# Sequence variation in a nanobody directed at prephenate dehydrogenase

The target is a prephenate dehydrogenase from Gammaproteobacteria, represented by a sequence that may be a single domain of the protein. Its binding site consists mainly of helical surface, together with adjoining loops.

Target sequence: MNDTQRQTVLAHLRDSLKAAYQQALDADTRLDALASENLAQFESVLKTGSGFTVEAVRFKPYVEELGQDLVALEASEAFAADLEPLARKLALLLQTLARFKATA

Starting nanobody: QLQLVETGGGLVKPGGSLRLSCVVSGFSVSLYEMAWVRQAPGKELEWVSSILSRIDAEYYEDSVKGRFTISTDNAKNTLYLQMSSLKPEDTAVYYCARIENDYDDGRGYKVHWGQGTQVTVSS

Folding the sequences together gives this model.
């Protein structure tokens, strides 16, 4: 992959993470409201085996992990190999956020 | 020692503009989620805007979208809030905040506050 192709992929990932950040904060606001009304604890918003190292009852920590992954990808000497797990994790997070929004 | 110092508040007429600044010492704004939070008289704290500079991700609450812009200048270690088309409803004390999520167990977060700067929008 040449440098131009690499920068194009990084730009798309950044745009997707910007969207994920906005969606996560919206979702977390709803989760805060639900928790205050029910006093209920939520399970982790992504299941074990998701590829994320964080386990959280809110969405924002997952976006922050992906942000760290993006910075690491930018500096990576194995770009294609490091890209694949980041893209998989991002797709799962975006799917989960979309399902949460549809059912809230 | 960790400090967040807000400036740029004041009295402005409806439709006017202000730029709030938060000069930070003791940590880098580029490494943390930073936010502007406001409190109007007699009201609860309201999350206005936040930024995760690592990925240039920004968030705005609905009532300020299109009117407010959050940004950082990493070289000056400063967080900004550019406010335009100001309304009387924007009258509040505005706080600069550093947000620290608990990545290990995913519960809650820590907030480090500045002292606040008053914004008053009045005829």
């Amino acid at each position: 992959m040449n440098d131009t192709q690499r920068q194009t992929v990084l730009a798309h990932l950044r745009d997707s993470l910007k969207a994920a950040y906005q969606q996560a904060l919206d979702a977390d606001t709803r989760l805060d409201a639900l928790a205050s009304e029910n006093l209920a604890q939520f399970e982790s918003v992504l299941k074990t085996g998701s590829g994320f190292t964080v386990e959280a009852v809110r969405f924002k920590p997952y976006v922050e992990e992906l942000g760290q992954d993006l910075v690491a990808l930018e500096a990576s000497e194995a770009f294609a190999a490091d890209l694949e797990p980041l893209a998989r994790k991002l797709a799962l997070l975006l799917q989960t956020l979309a399902r949460f929004k549809a059912t809230a | 020692q960790l400090q967040l110092v807000e400036t740029g508040g004041g009295l402005v007429k409806p439709g006017g503009s202000l730029r709030l600044s938060c000069v930070v010492s003791g940590f880098s704004v580029s490494l943390y989620e930073m936010a502007w939070v406001r409190q109007a008289p007699g009201k609860e704290l309201e999350w206005v805007s936040s930024i995760l500079s690592r990925i240039d991700a920004e968030y705005y609450e609905d009532s300020v979208k299109g009117r407010f812009t959050i940004s950082t200048d990493n070289a000056k270690n400063t967080l900004y809030l550019q406010m335009s088309s100001l309304k009387p409803e924007d009258t509040a004390v505005y706080y600069c905040a550093r947000i620290e999520n608990d990545y290990d167990d995913g519960r809650g977060y820590k907030v480090h506050w500045g002292q606040g700067t008053q914004v008053t929008v009045s005829s």

All structures and outcomes described here are computed rather than measured. Residues are numbered sequentially along each chain, not by an antibody scheme.

In the starting complex, the binder's E33 in CDR1 and several CDR2 residues gather around target Y21, while CDR3 meets target V54, P61 and E64. Each candidate adds a mutation to the baseline, the best design so far, and is compared with it.

## 1. Y59Q

Binder Y59, in CDR2, rests against target Y21, Q22 and L25 and hydrogen-bonds to D26. With glutamine here, the candidate ranks far lower. It cannot be placed reliably on the target, but the ring's packing may matter in this sequence background.

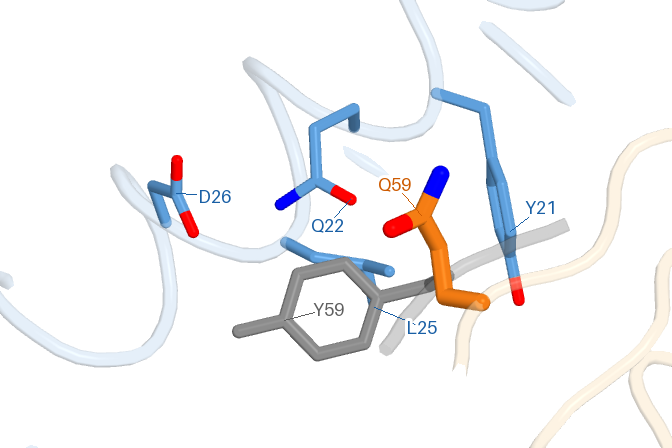
Y59Q beside target Y21, Q22, L25 and D26, with the old side chain in gray, the new in orange and target residues in blue. These views use one predicted model apiece and draw its polar contacts as dashes; only those that persist from model to model count as bonds in the text.

## 2. S50P

Proline replaces binder S50, a CDR2 residue hydrogen-bonded to target Y21. The mutation is predicted to destabilize the complex severely. No dependable structure emerges; plausibly, losing the hydroxyl and constraining the backbone both contribute.

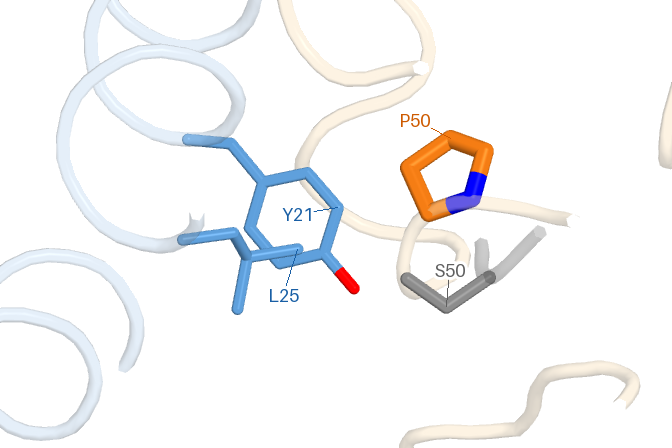
S50P laid onto the baseline pose, with target Y21 and L25.

## 3. S50G

Glycine removes the side chain of the same serine, the partner of target Y21. The modelled interaction gets weaker, though less so than with proline. The binding geometry is again uncertain, and the missing hydroxyl is a likely common cause.

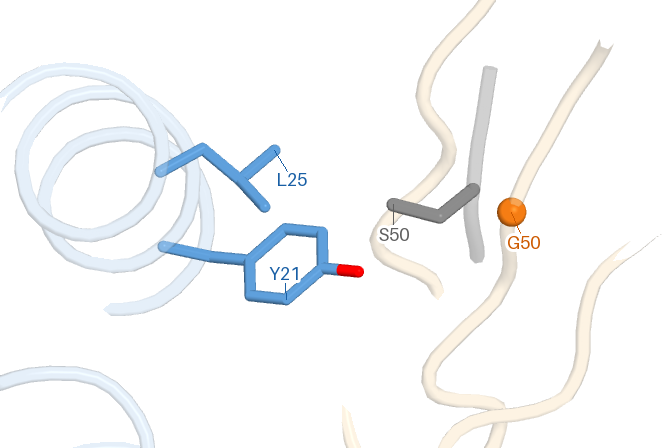
S50G near target Y21 and L25.

## 4. G106W

Binder G106, in CDR3, only grazes target A56, V57 and R58. Substituting tryptophan leaves the rank about the same, and the baseline stands. The indole lies against target A35 and F42, and a backbone hydrogen bond forms with R58. The cost of accommodating the ring may offset these contacts.

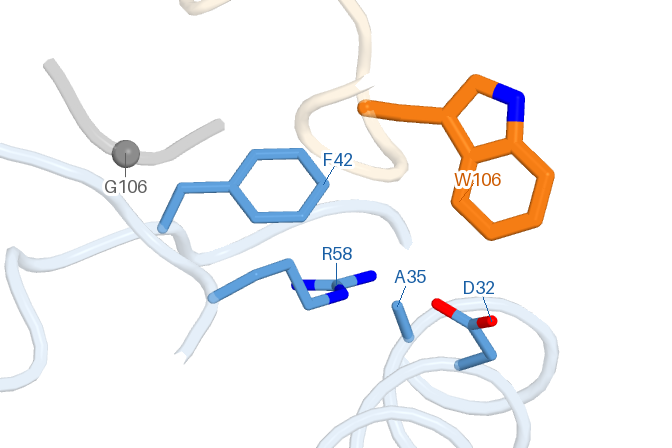
G106W with target D32, A35, F42 and R58, the old binder laid onto the new pose.

## 5. I99V

Valine shortens binder I99, a CDR3 residue in marginal contact with target K60. This candidate ranks higher and becomes the baseline. V99 engages K60 just as little, so direct contacts do not explain the gain.

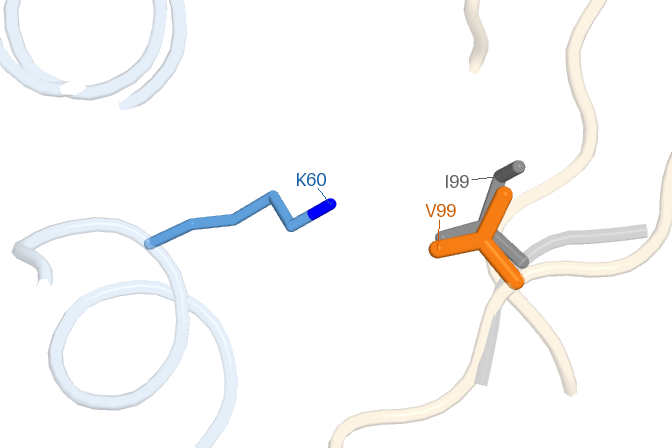
I99V near target K60.

## 6. R54L

Binder R54, in CDR2, lies along target G67, Q68 and V71. Leucine is predicted to destabilize the complex and is not retained. It covers the same residues, but binder Y59 loses its packing on target Y21 and its hydrogen bond to D26, suggesting an indirect penalty.

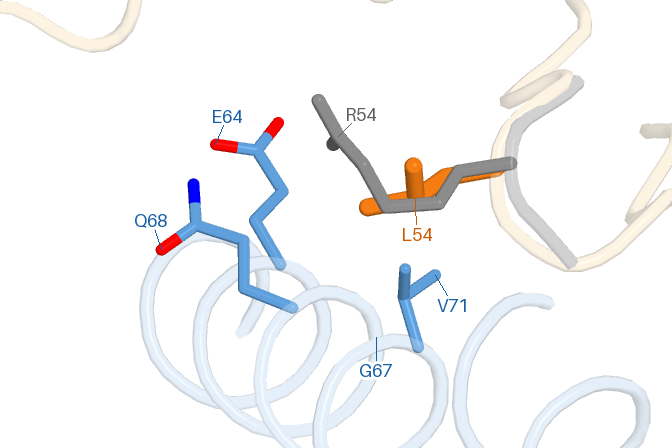
R54L with target E64, G67, Q68 and V71.

## 7. S50I

Binder S50, hydrogen-bonded to target Y21, now becomes isoleucine. The candidate ranks far below the baseline, and its placement is unresolved. A branched, nonpolar side chain cannot replace the hydroxyl and may also crowd the site. Together, the substitutions suggest a need for a small polar residue.

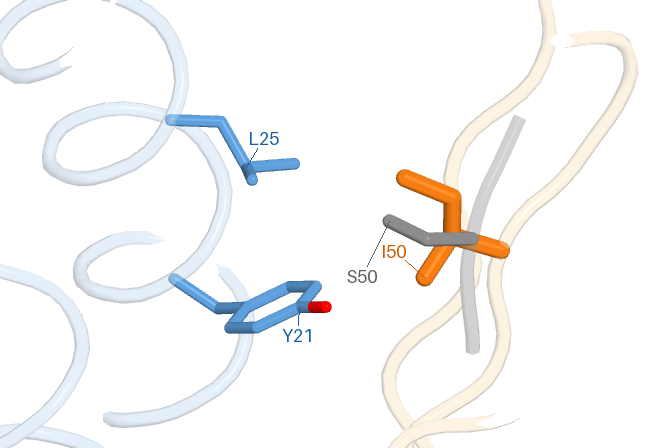
S50I beside target Y21 and L25.

## 8. G106P

In the current baseline, binder G106 just brushes target V57. With proline, the modelled interaction gets much stronger, and G106P is carried forward with I99V.

P106 forms a main-chain hydrogen bond with the backbone of target V57. Binder W47 meets target L25, and binder R54 gains a salt bridge to target E64, although binder Y59 and N101 lose their hydrogen bonds to target D26 and E64. Because proline restricts backbone rotation, it may hold CDR3 in a shape suited to the target loop.

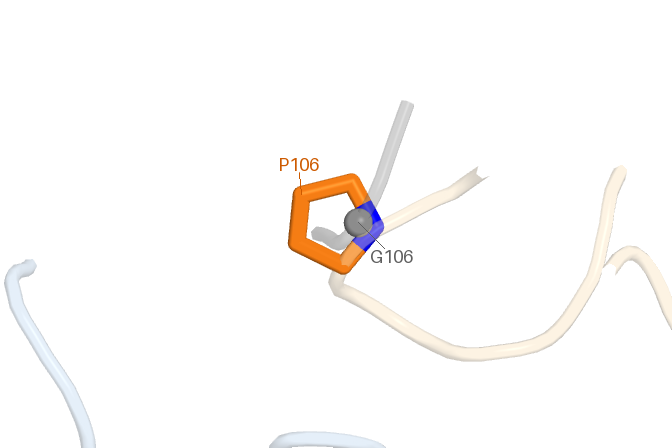
G106P, with no target residue close enough to be drawn.

## 9. A57D

Aspartate replaces binder A57, which sits in CDR2 against target K18 and Y21. The candidate ranks far lower, with no trustworthy binding arrangement. Despite the nearby lysine, a carboxylate probably fits poorly where a methyl group meets an aromatic residue.

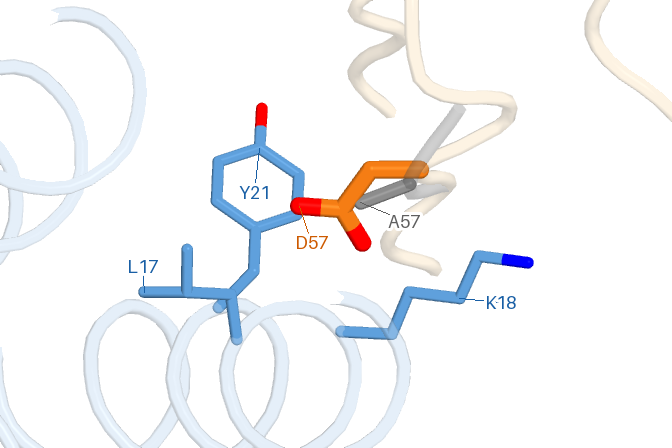
A57D laid onto the baseline pose, with target L17, K18 and Y21.

## 10. Y59S

Binder Y59 now contacts target Y21, Q22 and L25 without bonding to D26. Reducing it to serine leaves the rank essentially unchanged, so tyrosine stays. S59 hydrogen-bonds to target Q22 and the binder shifts, bringing its L52 against target V63 and its N101 into a hydrogen bond with the backbone of target E55. These adjustments may compensate for the ring.

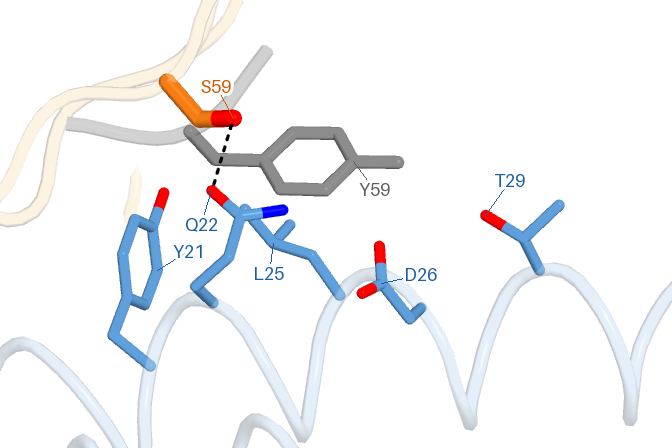
Y59S with target Y21, Q22, L25, D26 and T29.

## 11. G108W

Binder G108, in CDR3, makes only glancing contact with target A56 and P61. Tryptophan is predicted to destabilize the complex greatly. It scarcely reaches target R58, while binder P106 loses its bond to target V57 and binder R54 its salt bridge to target E64. The added bulk likely distorts the loop.

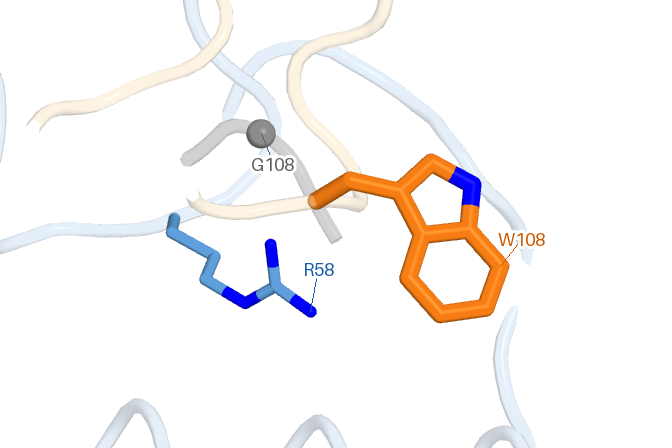
G108W near target R58, the old binder laid onto the new pose.

## 12. E33R

Binder E33 packs against target Y21 and K60, forming a hydrogen bond with the first and a salt bridge with the second. When arginine reverses its charge, the modelled interaction gets much weaker. The resulting structure is uncertain, but repulsion from K60 is a likely cause.

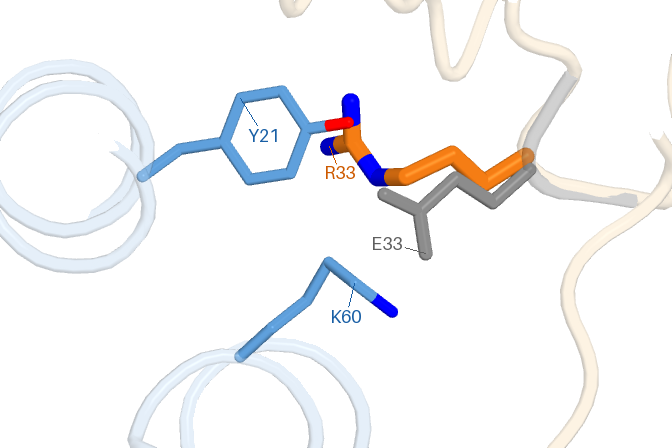
E33R laid onto the baseline pose, with target Y21 and K60.

## 13. R107Y

Binder R107, in CDR3, forms a salt bridge with target D32 while lying against the similarly charged R58. The tyrosine candidate ranks lower. Y107 contacts target A35 and makes a backbone hydrogen bond to R58, apparently too little to offset losing its own salt bridge and that of binder R54.

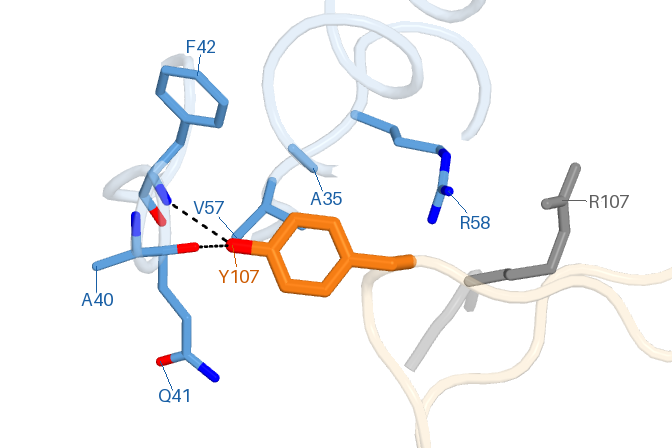
R107Y with target A35, F42, V57 and R58, the old binder laid onto the new pose.

## 14. E58L

Leucine replaces binder E58, a CDR2 residue now at the fringe of target Y21 and Q22. The mutation is predicted to stabilize the complex and joins the baseline. L58 remains peripheral; elsewhere, binder Y109 gains contact with target R58 and binder W47 leaves target L25. Local contacts offer no clear explanation.

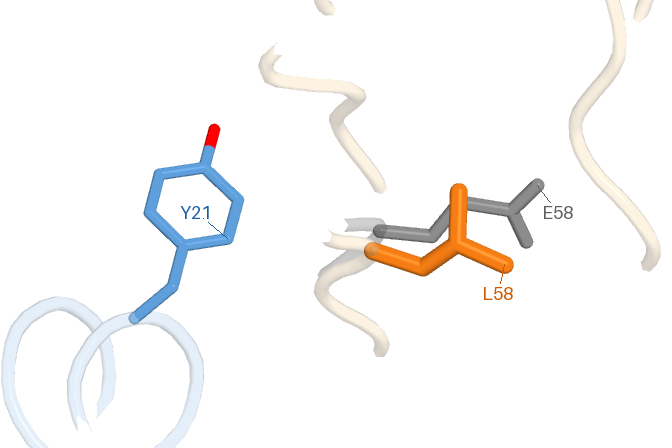
E58L near target Y21.

## 15. Y59S with L58 present

Serine again replaces binder Y59, which still rests on target Y21, Q22 and L25. This time the candidate ranks far lower. S59 bonds to Q22 as before, but the shift of candidate 10 does not recur. Binder Y60 loses a backbone hydrogen bond to target Q22, and binder W47 loses contact with target K60. Tolerance for removing the ring thus appears to depend on the surrounding sequence.

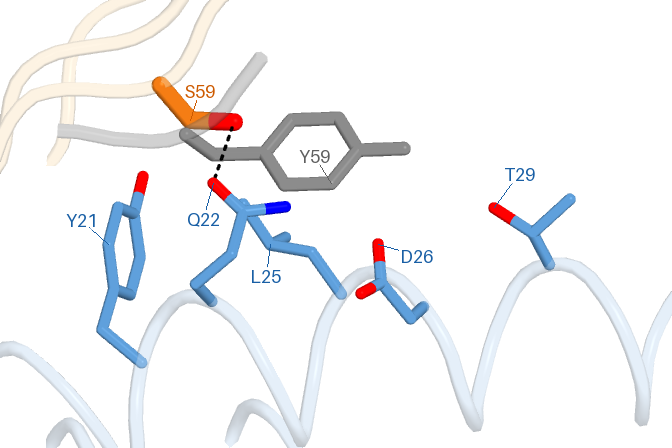
Y59S in the L58 background, with target Y21, Q22, L25, D26 and T29.

## 16. R54S

Binder R54 forms a salt bridge with target E64 and extends over G67, Q68 and V71. With serine, the candidate ranks higher and becomes the baseline.

S54 keeps only the contact with G67. The binder shifts, so that its L31 packs against target Q68 and V71 and makes a backbone hydrogen bond to Q68, while its Y59 withdraws from target Y21 and Q22. Since leucine ranks lower at this position, small size rather than loss of charge may be what lets CDR1 approach the helix.

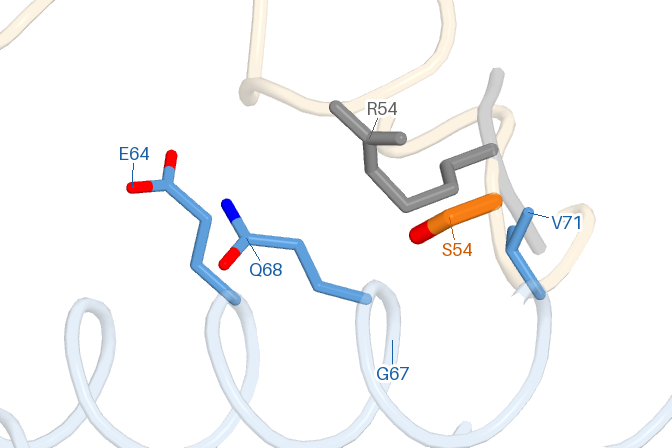
R54S with target E64, G67, Q68 and V71.

## The resulting design and the target's preferences

Candidate 16 is the best overall. It carries R54S, E58L, I99V and G106P, ranks far above the starting nanobody and has a confidently predicted interface.

Final sequence: QLQLVETGGGLVKPGGSLRLSCVVSGFSVSLYEMAWVRQAPGKELEWVSSILSSIDALYYEDSVKGRFTISTDNAKNTLYLQMSSLKPEDTAVYYCARVENDYDDPRGYKVHWGQGTQVTVSS

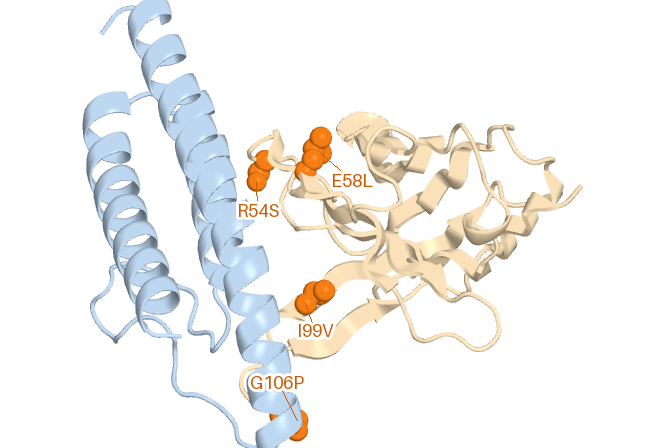
The whole final complex, with the target in pale blue, the binder in pale orange and side chains that differ from the start as orange spheres.

The predictions favor a binder organized around target Y21. They call for an acidic side chain at binder position 33, which also pairs with target K60, a small hydroxyl at 50 and a compact, uncharged residue at 57. Binder L52 and I55 supply nonpolar packing, and binder D56 pairs with target R14, although these positions are not varied. Tyrosine is the safest choice at 59.

Around this core, the models prefer serine at binder position 54, with L31 against the target helix, and leucine at 58 and valine at 99 for less evident reasons. In CDR3 they favor proline at 106, arginine over tyrosine at 107 and glycine over tryptophan at 108, while N101, Y103 and Y109 engage the target loop from E55 to R58. The predictions argue against a positive charge at binder position 33, loss of the hydroxyl at 50, leucine at 54, a carboxylate at 57 and bulk at 108.